# A helical minibinder against a DUF433 domain-containing protein

Our target, a DUF433 domain-containing protein from Myxococcia, has this sequence: MSGLPPVRVMHPHIELKAEDGAPFVRGTRIAVRRLYAWHKGGTSVETLLRRYPTLGPARLFDALAFAYDNLDLVEADLARERSLLAETDPDRPPAPMKQAKLPF

And here is our starting design, an 82-residue minibinder: SVREEAEKLLRDARAAIARAGDDPKSRSYRALLERAVRAIERYLREGDFKGLDRFLDKYYDILEDIIDRLAAYARRLERAAQ

A model of the two together, with the target as the first chain:
């Protein structure tokens, strides 16, 4: 339904959004793909906790662990996001196929 | 609250918009953020908090990322000009 790979290992602090299957920290607007991308890019756990002051270490570590347990899913979610943003970055090559646009 | 989340996002977006340069990449990110700002302002003006909640549920994370990208790019351009 969502077009994303299935969850391999479910984690207690993570939920999948009903509309598109994207993994988020349960009950929040904080996407696992975002936390994973920043951490993979070298942003420290300390910096992430300051950026998301209500998150707490348990949920942050669970989100990162979820990403590494479900790499194919989280990487596909990132790739889907990049497609939605393609028209925003003038340095990117034009998409060869029709792509969804942000509807706002 | 949904209003508080929206107001934080508006503040962050407006700050990034104000700092943005005039090169093509900055103009693209700024234009997208300006559209998002107008959408959020409409929800708030109309008192459509259910629509605002759905909008933020879909786009809050993406918009924060775009804000961060534009702000980081602005800092890079400022350093290059020094």
């Amino acid at each position: 339904m969502s077009g994303l790979p299935p969850v391999r290992v479910m984690h207690p602090h993570i939920e999948l959004k009903a509309e598109d299957g994207a993994p988020f920290v349960r009950g929040t607007r904080i996407a696992v793909r975002r936390l994973y991308a920043w951490h993979k890019g070298g942003t420290s756990v300390e910096t992430l906790l300051r950026r998301y002051p209500t998150l707490g270490p348990a949920r942050l570590f669970d989100a990162l662990a979820f990403a590494y347990d479900n790499l194919d899913l989280v990487e596909a979610d990132l790739a889907r996001e990049r497609s939605l943003l393609a028209e925003t970055d003038p340095d990117r090559p034009p998409a060869p196929m029709k792509q969804a646009k942000l509807p706002f | 609250s949904v209003r508080e989340e929206a107001e934080k996002l508006l503040r962050d977006a407006r700050a990034a918009i104000a700092r943005a340069g005039d090169d093509p990449k900055s103009r693209s990110y700024r234009a997208l953020l300006e559209r998002a700002v107008r959408a959020i302002e409409r929800y708030l003006r109309e008192g459509d908090f259910k629509g605002l909640d759905r909008f933020l549920d879909k786009y809050y994370d993406i918009l924060e990322d775009i804000i961060d990208r534009l702000a980081a790019y602005a800092r890079r351009l400022e350093r290059a000009a020094q």

Let's get our bearings. On the target, Lys17, Arg29, Arg33 and Arg34 form a basic patch, which faces acidic side chains on the binder's helix 3. The target also offers a helix bearing Glu81, Leu85 and Thr88, and a hydrophobic tail of Leu102, Pro103 and Phe104. Both meet the binder's helices 2 and 3.

Every structure and binding outcome here is predicted by computer, not measured. Each trial mutates the best binder so far, which we'll call the baseline.

## Helix 3 and the basic patch

Trial 1 combines Ala36→Ile, Asp53→Glu, Tyr59→Val and Ile62→Tyr. If we make these mutations, the binder is predicted to bind far worse. In the baseline, Ala36 and Tyr59 lie against the target's tail, Ile62 rests on its Glu81 and Leu85, and Asp53 pairs with its Arg29. The variant has no reliable placement. Reshaping so many interface side chains may spoil the fit, but we can't single one out.

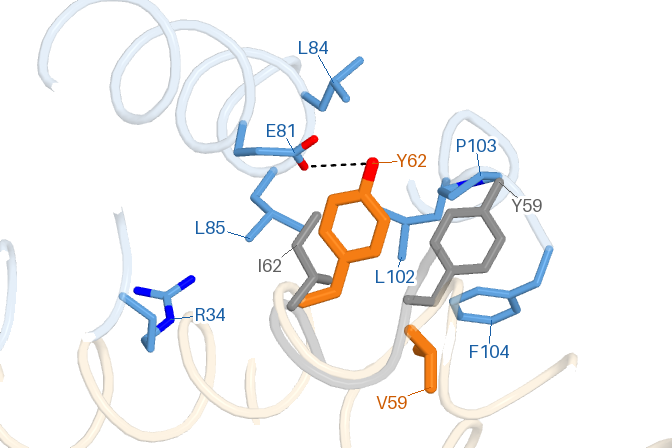
Ile62→Tyr and Tyr59→Val with the target's Glu81, Leu85 and Leu102 to Phe104; in close-ups, old side chains are gray, new ones orange and target residues blue. These views use one predicted model apiece and draw its polar contacts as dashes; only those that persist from model to model count as bonds in the text.

Trial 2 is Asp57→Glu, and relative to the baseline, predicted binding deteriorates sharply. Asp57, on helix 3, forms salt bridges with the target's Lys17 and Arg29. Glutamate keeps the charge and adds just a methylene, yet no convincing complex emerges. That suggests the carboxylate's exact position matters.

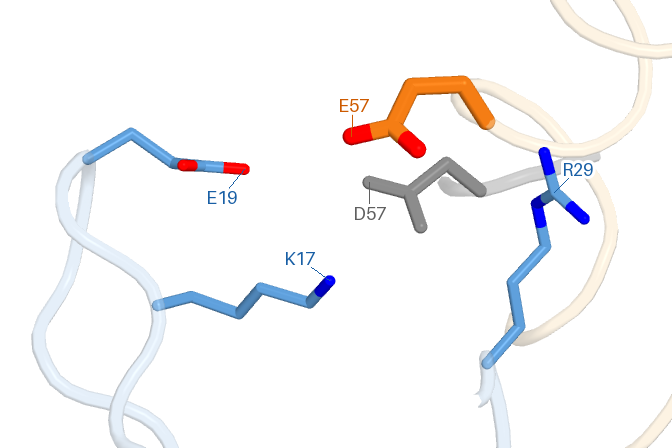
Asp57→Glu with the target's Lys17, Glu19 and Arg29.

Trial 3 brings Ala39→Trp, Asp57→Tyr, Leu63→Val and Asp68→Val. By the model's reckoning, this is a much weaker binder, with no dependable pose. It gives up the charges that pair with the target's Lys17, Arg29 and Arg51. It also shortens Leu63, which sits against the target's Phe104, and puts a bulky ring where Ala39 only grazes that residue. Any of these could contribute.

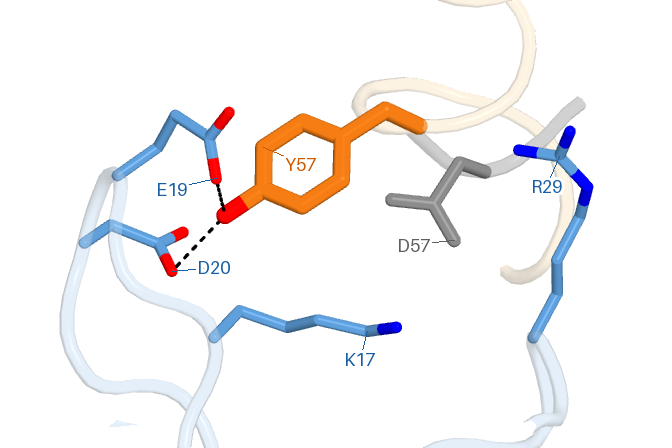
Asp57→Tyr with the target's Lys17, Glu19, Asp20 and Arg29.

What happens with Asp61→Ser, in trial 4, is that predicted binding stays about level. This helix 3 aspartate forms salt bridges with the target's Arg33 and Arg34, but sits uncomfortably near its Glu81. Neutral serine hydrogen-bonds to Arg33 and Glu81 instead, and the binder's Glu64 gains a hydrogen bond to the target's Tyr52. Gains and losses seem to cancel, so we keep the baseline.

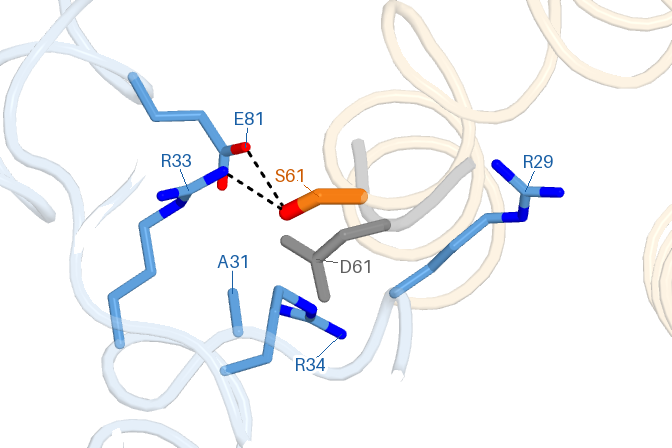
Asp61→Ser with the target's Arg33, Arg34 and Glu81.

## Around the target's Phe104 and Arg29

Trial 5 makes Tyr29→Asp, Arg35→Lys, Tyr59→Met and Ile62→Leu, and we expect it to bind much worse. The binder's Tyr29 normally leans on the target's Thr88, while Arg35 lies along the target's Phe104 and hydrogen-bonds to its backbone. The variant can't be positioned with confidence. Lysine's missing guanidinium could matter, as could the lost ring at 59 or the altered branching at 62.

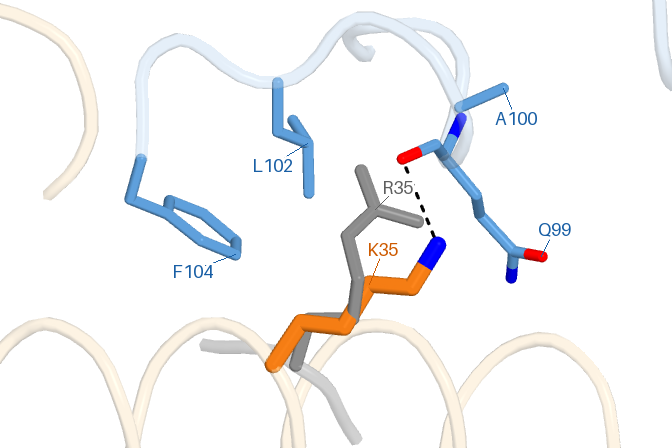
Arg35→Lys with the target's Gln99, Leu102 and Phe104.

In trial 6 we have Asp53→Gly, Leu56→Phe, Tyr60→Glu and Leu63→Ile; computed binding falls steeply, and the pose becomes uncertain. The original residues at 53, 56 and 60 surround the target's Arg29, supplying charge and packing, while Leu63 touches its Phe104. Glycine removes a salt bridge and tends to loosen helices, a plausible cost that we can't separate from the others.

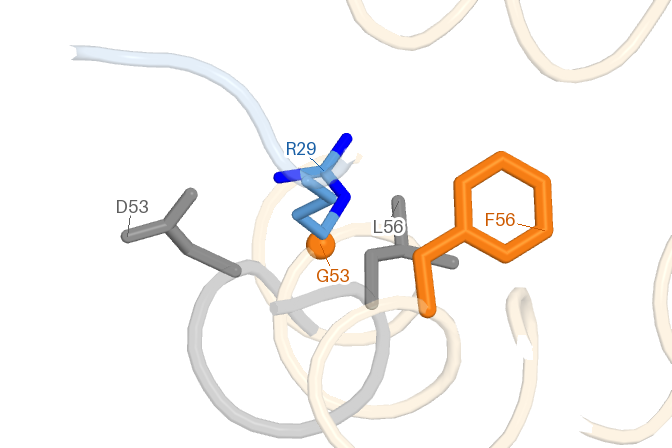
Asp53→Gly and Leu56→Phe with the target's Arg29.

Trial 7 is Val2→Met, which the model reckons a far weaker binder, with no settled position on the target. Val2, at the start of helix 1, only brushes the target's Arg29. The contacts don't explain so large an effect.

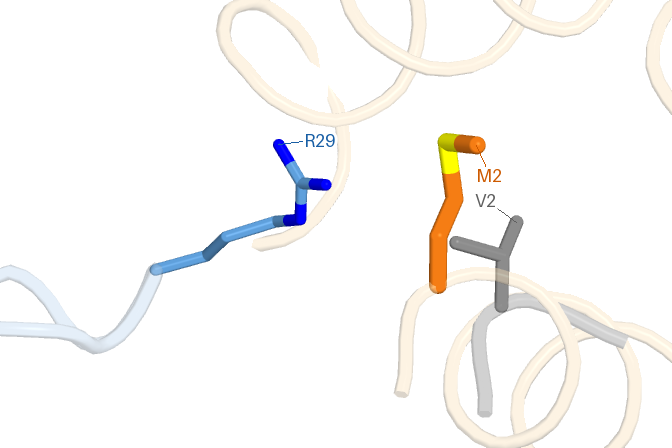
Val2→Met with the target's Arg29.

With Leu32→Thr, in trial 8, predicted binding stays essentially put. This helix 2 leucine touches the target's Thr88, Leu102 and Phe104; the smaller threonine retains only Phe104. Apparently a large hydrophobic side chain isn't required here. The baseline stands.

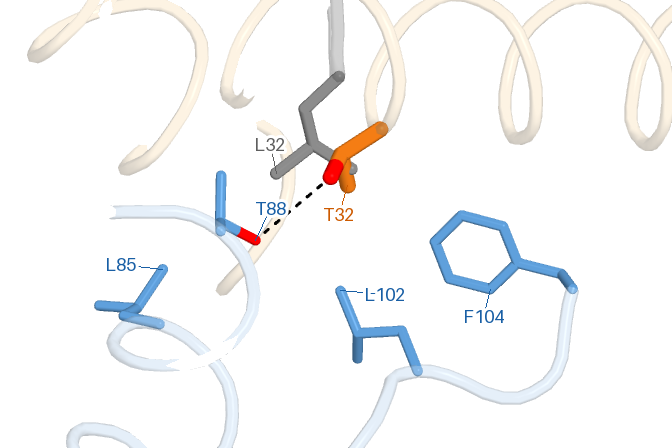
Leu32→Thr with the target's Leu85, Thr88, Leu102 and Phe104.

Trial 9 combines Leu32→Thr with Tyr60→Gln, Asp65→Glu and Ala72→Arg. Make these together, and the binder is predicted to bind better. Thr32 now touches the target's Thr88 and Phe104, and Gln60 lies against its Arg29, as tyrosine did. Glu65 keeps the salt bridge with the target's Arg34, while its longer side chain no longer holds a negative charge near Glu81. Position 72 has no steady contact before or after, and the binder's Ile62 picks up the target's Leu84.

Less repulsion is an appealing explanation, but nothing isolates it. All four mutations go into our new baseline.

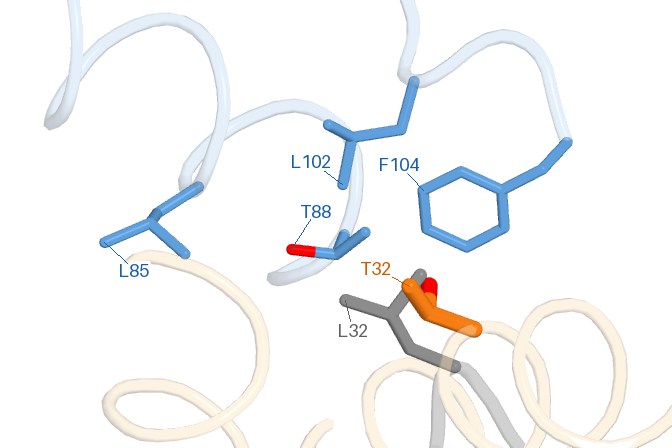
Leu32→Thr with the target's Leu85, Thr88, Leu102 and Phe104.

## Along the target's Leu85, Thr88 and tail

Trial 10 is Lys25→Gln, and predicted binding declines. On helix 2, Lys25 lies against Asp91 in a target loop. Glutamine instead touches the target's Glu87 and hydrogen-bonds to the backbone of its Thr88. Perhaps a positive charge suits this acidic stretch better than the new hydrogen bond does.

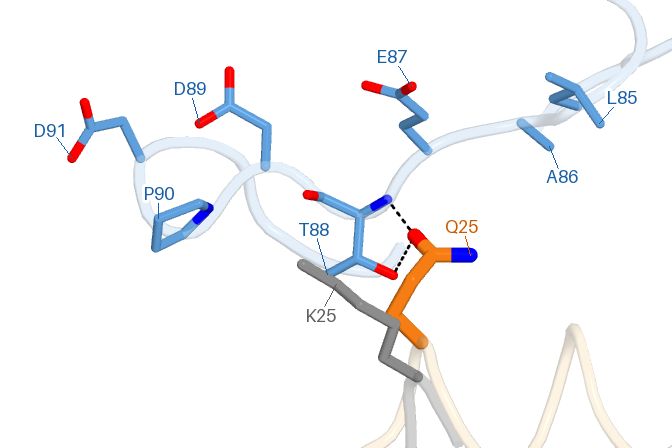
Lys25→Gln with the target's Glu87, Thr88, Pro90 and Asp91.

Trial 11, Arg35→Phe, gives what the model judges a much weaker binder, with no trustworthy pose. An aromatic ring might seem a natural partner for the target's Phe104. But arginine both lies against that residue and donates a hydrogen bond to its backbone, which a phenyl ring cannot do. The combination probably matters.

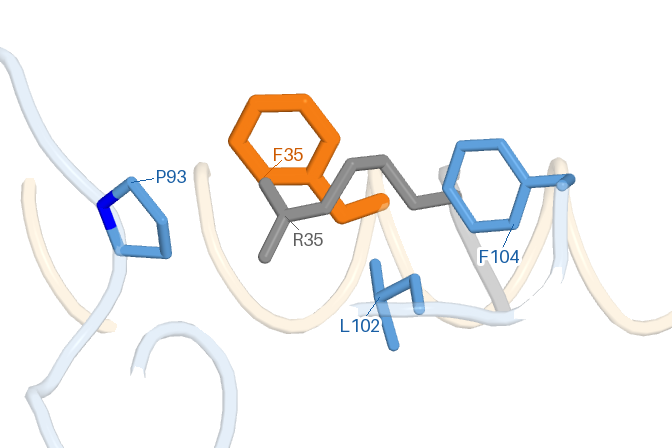
Arg35→Phe with the target's Pro93, Leu102 and Phe104.

What happens in trial 12, Arg69→Trp, is that predicted binding plunges. Arg69, on helix 3, only skims the target's Leu85, and the variant finds no clear placement. A rigid indole may be hard to accommodate, though such slight contact explains little.

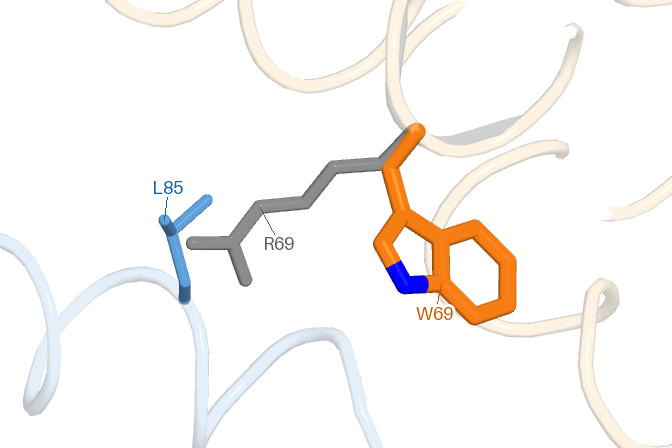
Arg69→Trp with the target's Leu85, the variant laid onto the earlier design's pose.

If we make Lys25→Ile, Asp53→Tyr, Tyr59→Ile and Ile62→Leu, as trial 13 does, expected binding is far worse, and the docking is unresolved. The charges facing the target's Asp91 and Arg29 disappear, along with the ring against its tail. Ile62, which nestles among the target's Glu81, Leu84, Leu85 and Leu102, changes shape. Positions 59 and 62 have always changed together, so we can't tell their effects apart.

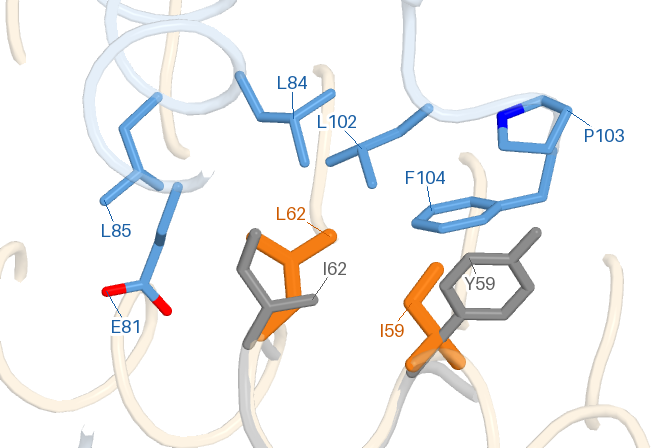
Ile62→Leu and Tyr59→Ile with the target's Leu84, Leu85 and Leu102 to Phe104, the variant laid onto the earlier design's pose.

Trial 14 is Ser28→Glu; against the baseline, predicted binding deteriorates badly. This helix 2 serine tucks against the target's Thr88 and Pro90 and hydrogen-bonds to the Thr88 backbone. Glutamate makes no lasting contact, the binder shifts, and its Ile62 loses the target's Leu84. A small hydroxyl seems to fit where a long acid, close to the target's own acidic residues, does not.

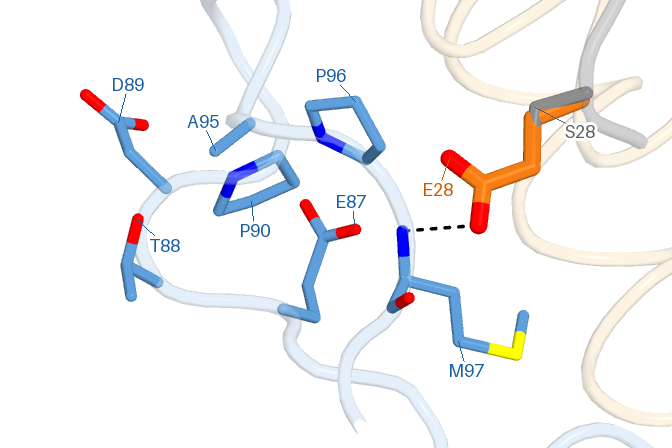
Ser28→Glu with the target's Glu87, Thr88, Asp89 and Pro90.

## The target's Arg34 and the surrounding surface

Trial 15 combines Ala13→Ile, Lys58→Arg, Asp61→Ser and Glu65→Phe, and by the model's reckoning it is a weaker binder. Position 13 stays out of contact, and Arg58 gains a salt bridge with the target's Glu19, which lysine hardly reached. Ser61 hydrogen-bonds to the target's Arg34, and Phe65 lies against Arg34 and Leu85. But neither 61 nor 65 now offers Arg34 a negative charge, which may outweigh the new contacts.

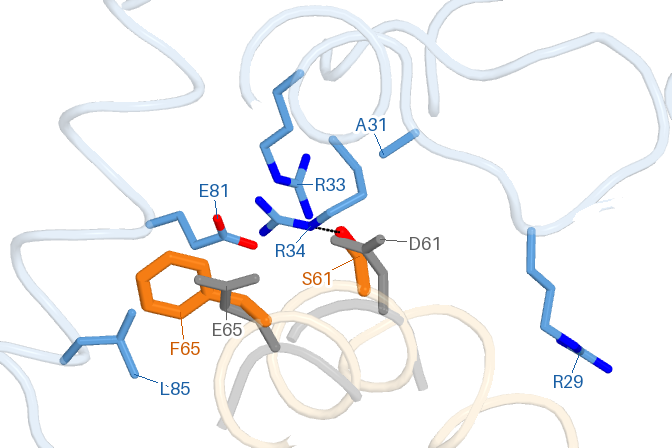
Asp61→Ser and Glu65→Phe with the target's Arg33, Arg34, Glu81 and Leu85.

With Tyr29→Trp, Thr32→Val, Arg35→Ser and Arg69→Trp, in trial 16, predicted binding goes down a long way, leaving no credible complex. The first three alter the face of helix 2 that meets the target's Thr88 and Phe104, and serine lacks arginine's reach. Trp69 was already very costly alone, so we learn little about the others.

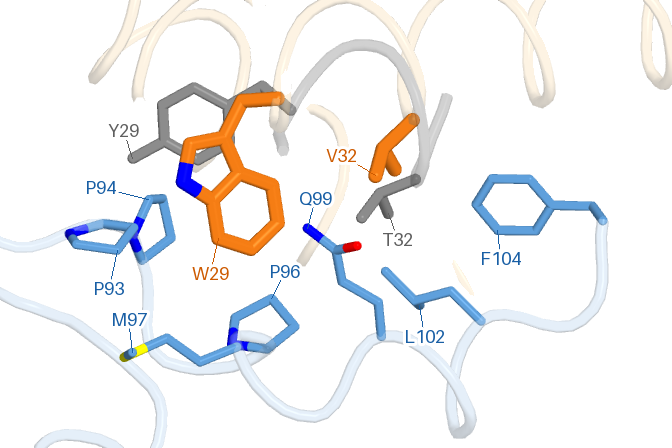
Tyr29→Trp and Thr32→Val with the target's Pro93, Met97, Leu102 and Phe104.

Trial 17 makes Tyr29→His, Asp61→Gly, Ile66→Leu and Arg69→Tyr. The binder is predicted to bind far worse, and its position is in doubt. Glycine removes the salt bridges to the target's Arg33 and Arg34 without offering a hydroxyl in return. The other mutations reshape side chains beside the target's Thr88 and Leu85. The cause could lie in either place.

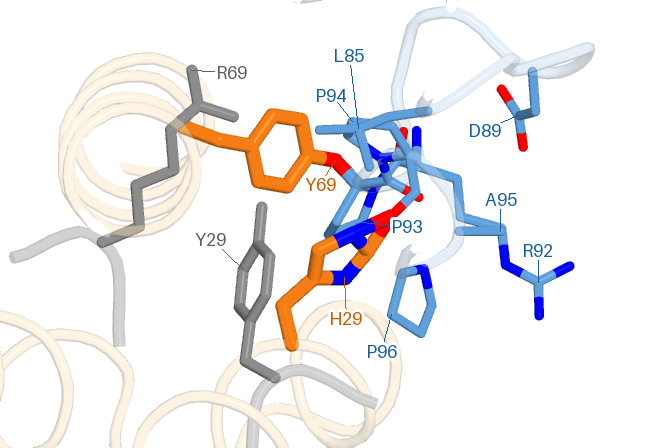
Tyr29→His and Arg69→Tyr with the target's Leu85, Asp89 and Arg92 to Pro96.

Trial 18 returns to Asp61→Ser alone; relative to the baseline, predicted binding improves. Serine replaces aspartate's salt bridges with hydrogen bonds to the target's Arg33, Arg34 and Glu81, and the charge repulsion with Glu81 disappears. The binder's Glu64 again reaches the target's Tyr52.

Remember that this mutation made no real difference on the starting design. Here it is accompanied by Glu65, which can pair with the target's Arg34 without crowding its Glu81, and that context may be why serine pays off. We carry it forward.

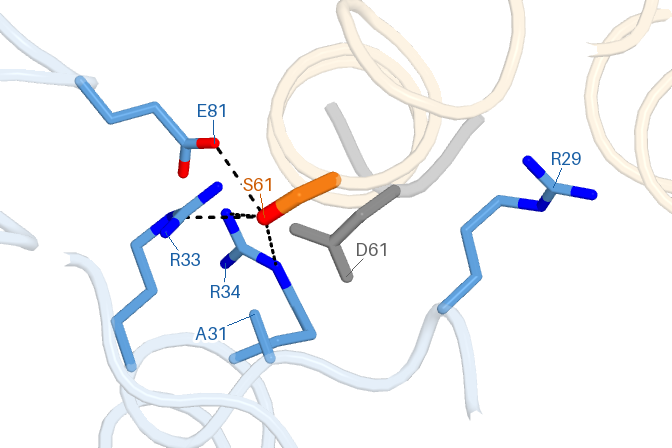
Asp61→Ser with the target's Arg33, Arg34 and Glu81.

Trial 19 is Tyr73→Leu, and the model reckons it a stronger binder than the baseline. Neither side chain at this helix 3 position steadily touches the target, so contacts don't account for the gain. Leucine favors helices and might steady the binder itself, but that is conjecture. We keep it.

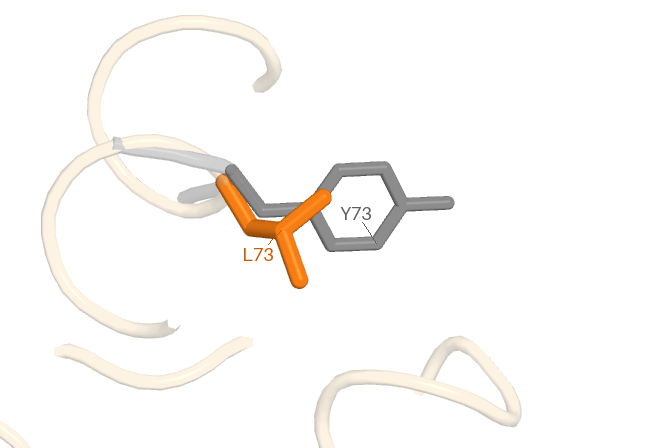
Tyr73→Leu, with no target residue close enough to be drawn.

## The whole interface

The best design overall carries Leu32→Thr, Tyr60→Gln, Asp61→Ser, Asp65→Glu, Ala72→Arg and Tyr73→Leu. It is predicted to bind far better than the starting design, with a confidently modelled interface.

Here is its sequence: SVREEAEKLLRDARAAIARAGDDPKSRSYRATLERAVRAIERYLREGDFKGLDRFLDKYQSILEEIIDRLARLARRLERAAQ

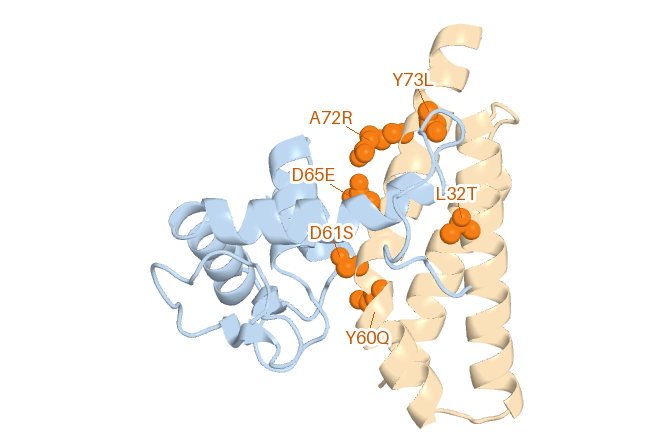
The final complex, with the target pale blue, the binder pale orange and side chains that differ from the start as orange spheres.

So what does this target want? At its basic patch, the predictions favor precisely placed acids: the binder's Asp53 and Asp57 facing the target's Arg29, and Glu65 pairing with its Arg34 and Arg82. Where the target's arginines meet its Glu81, they favor a small, neutral hydroxyl at binder position 61, at least alongside Glu65.

On helix 2, the predictions favor Lys25 by the target's acidic loop, a small Ser28 against its Thr88, and Arg35 holding the backbone of its Phe104. The binder's Ala36, Phe55, Tyr59 and Leu63 enclose that phenylalanine, while Ile62 and Ile66 cover the target's Leu85. These hydrophobic contacts look worth preserving, although none of those positions was tested alone.

Finally, the predictions argue against lengthening Asp57, putting a long acid at 28, placing bulky aromatics at 35 or 69, or leaving the target's Arg34 without an acidic partner. And as Val2→Met shows, even a position at the rim can carry a large predicted cost.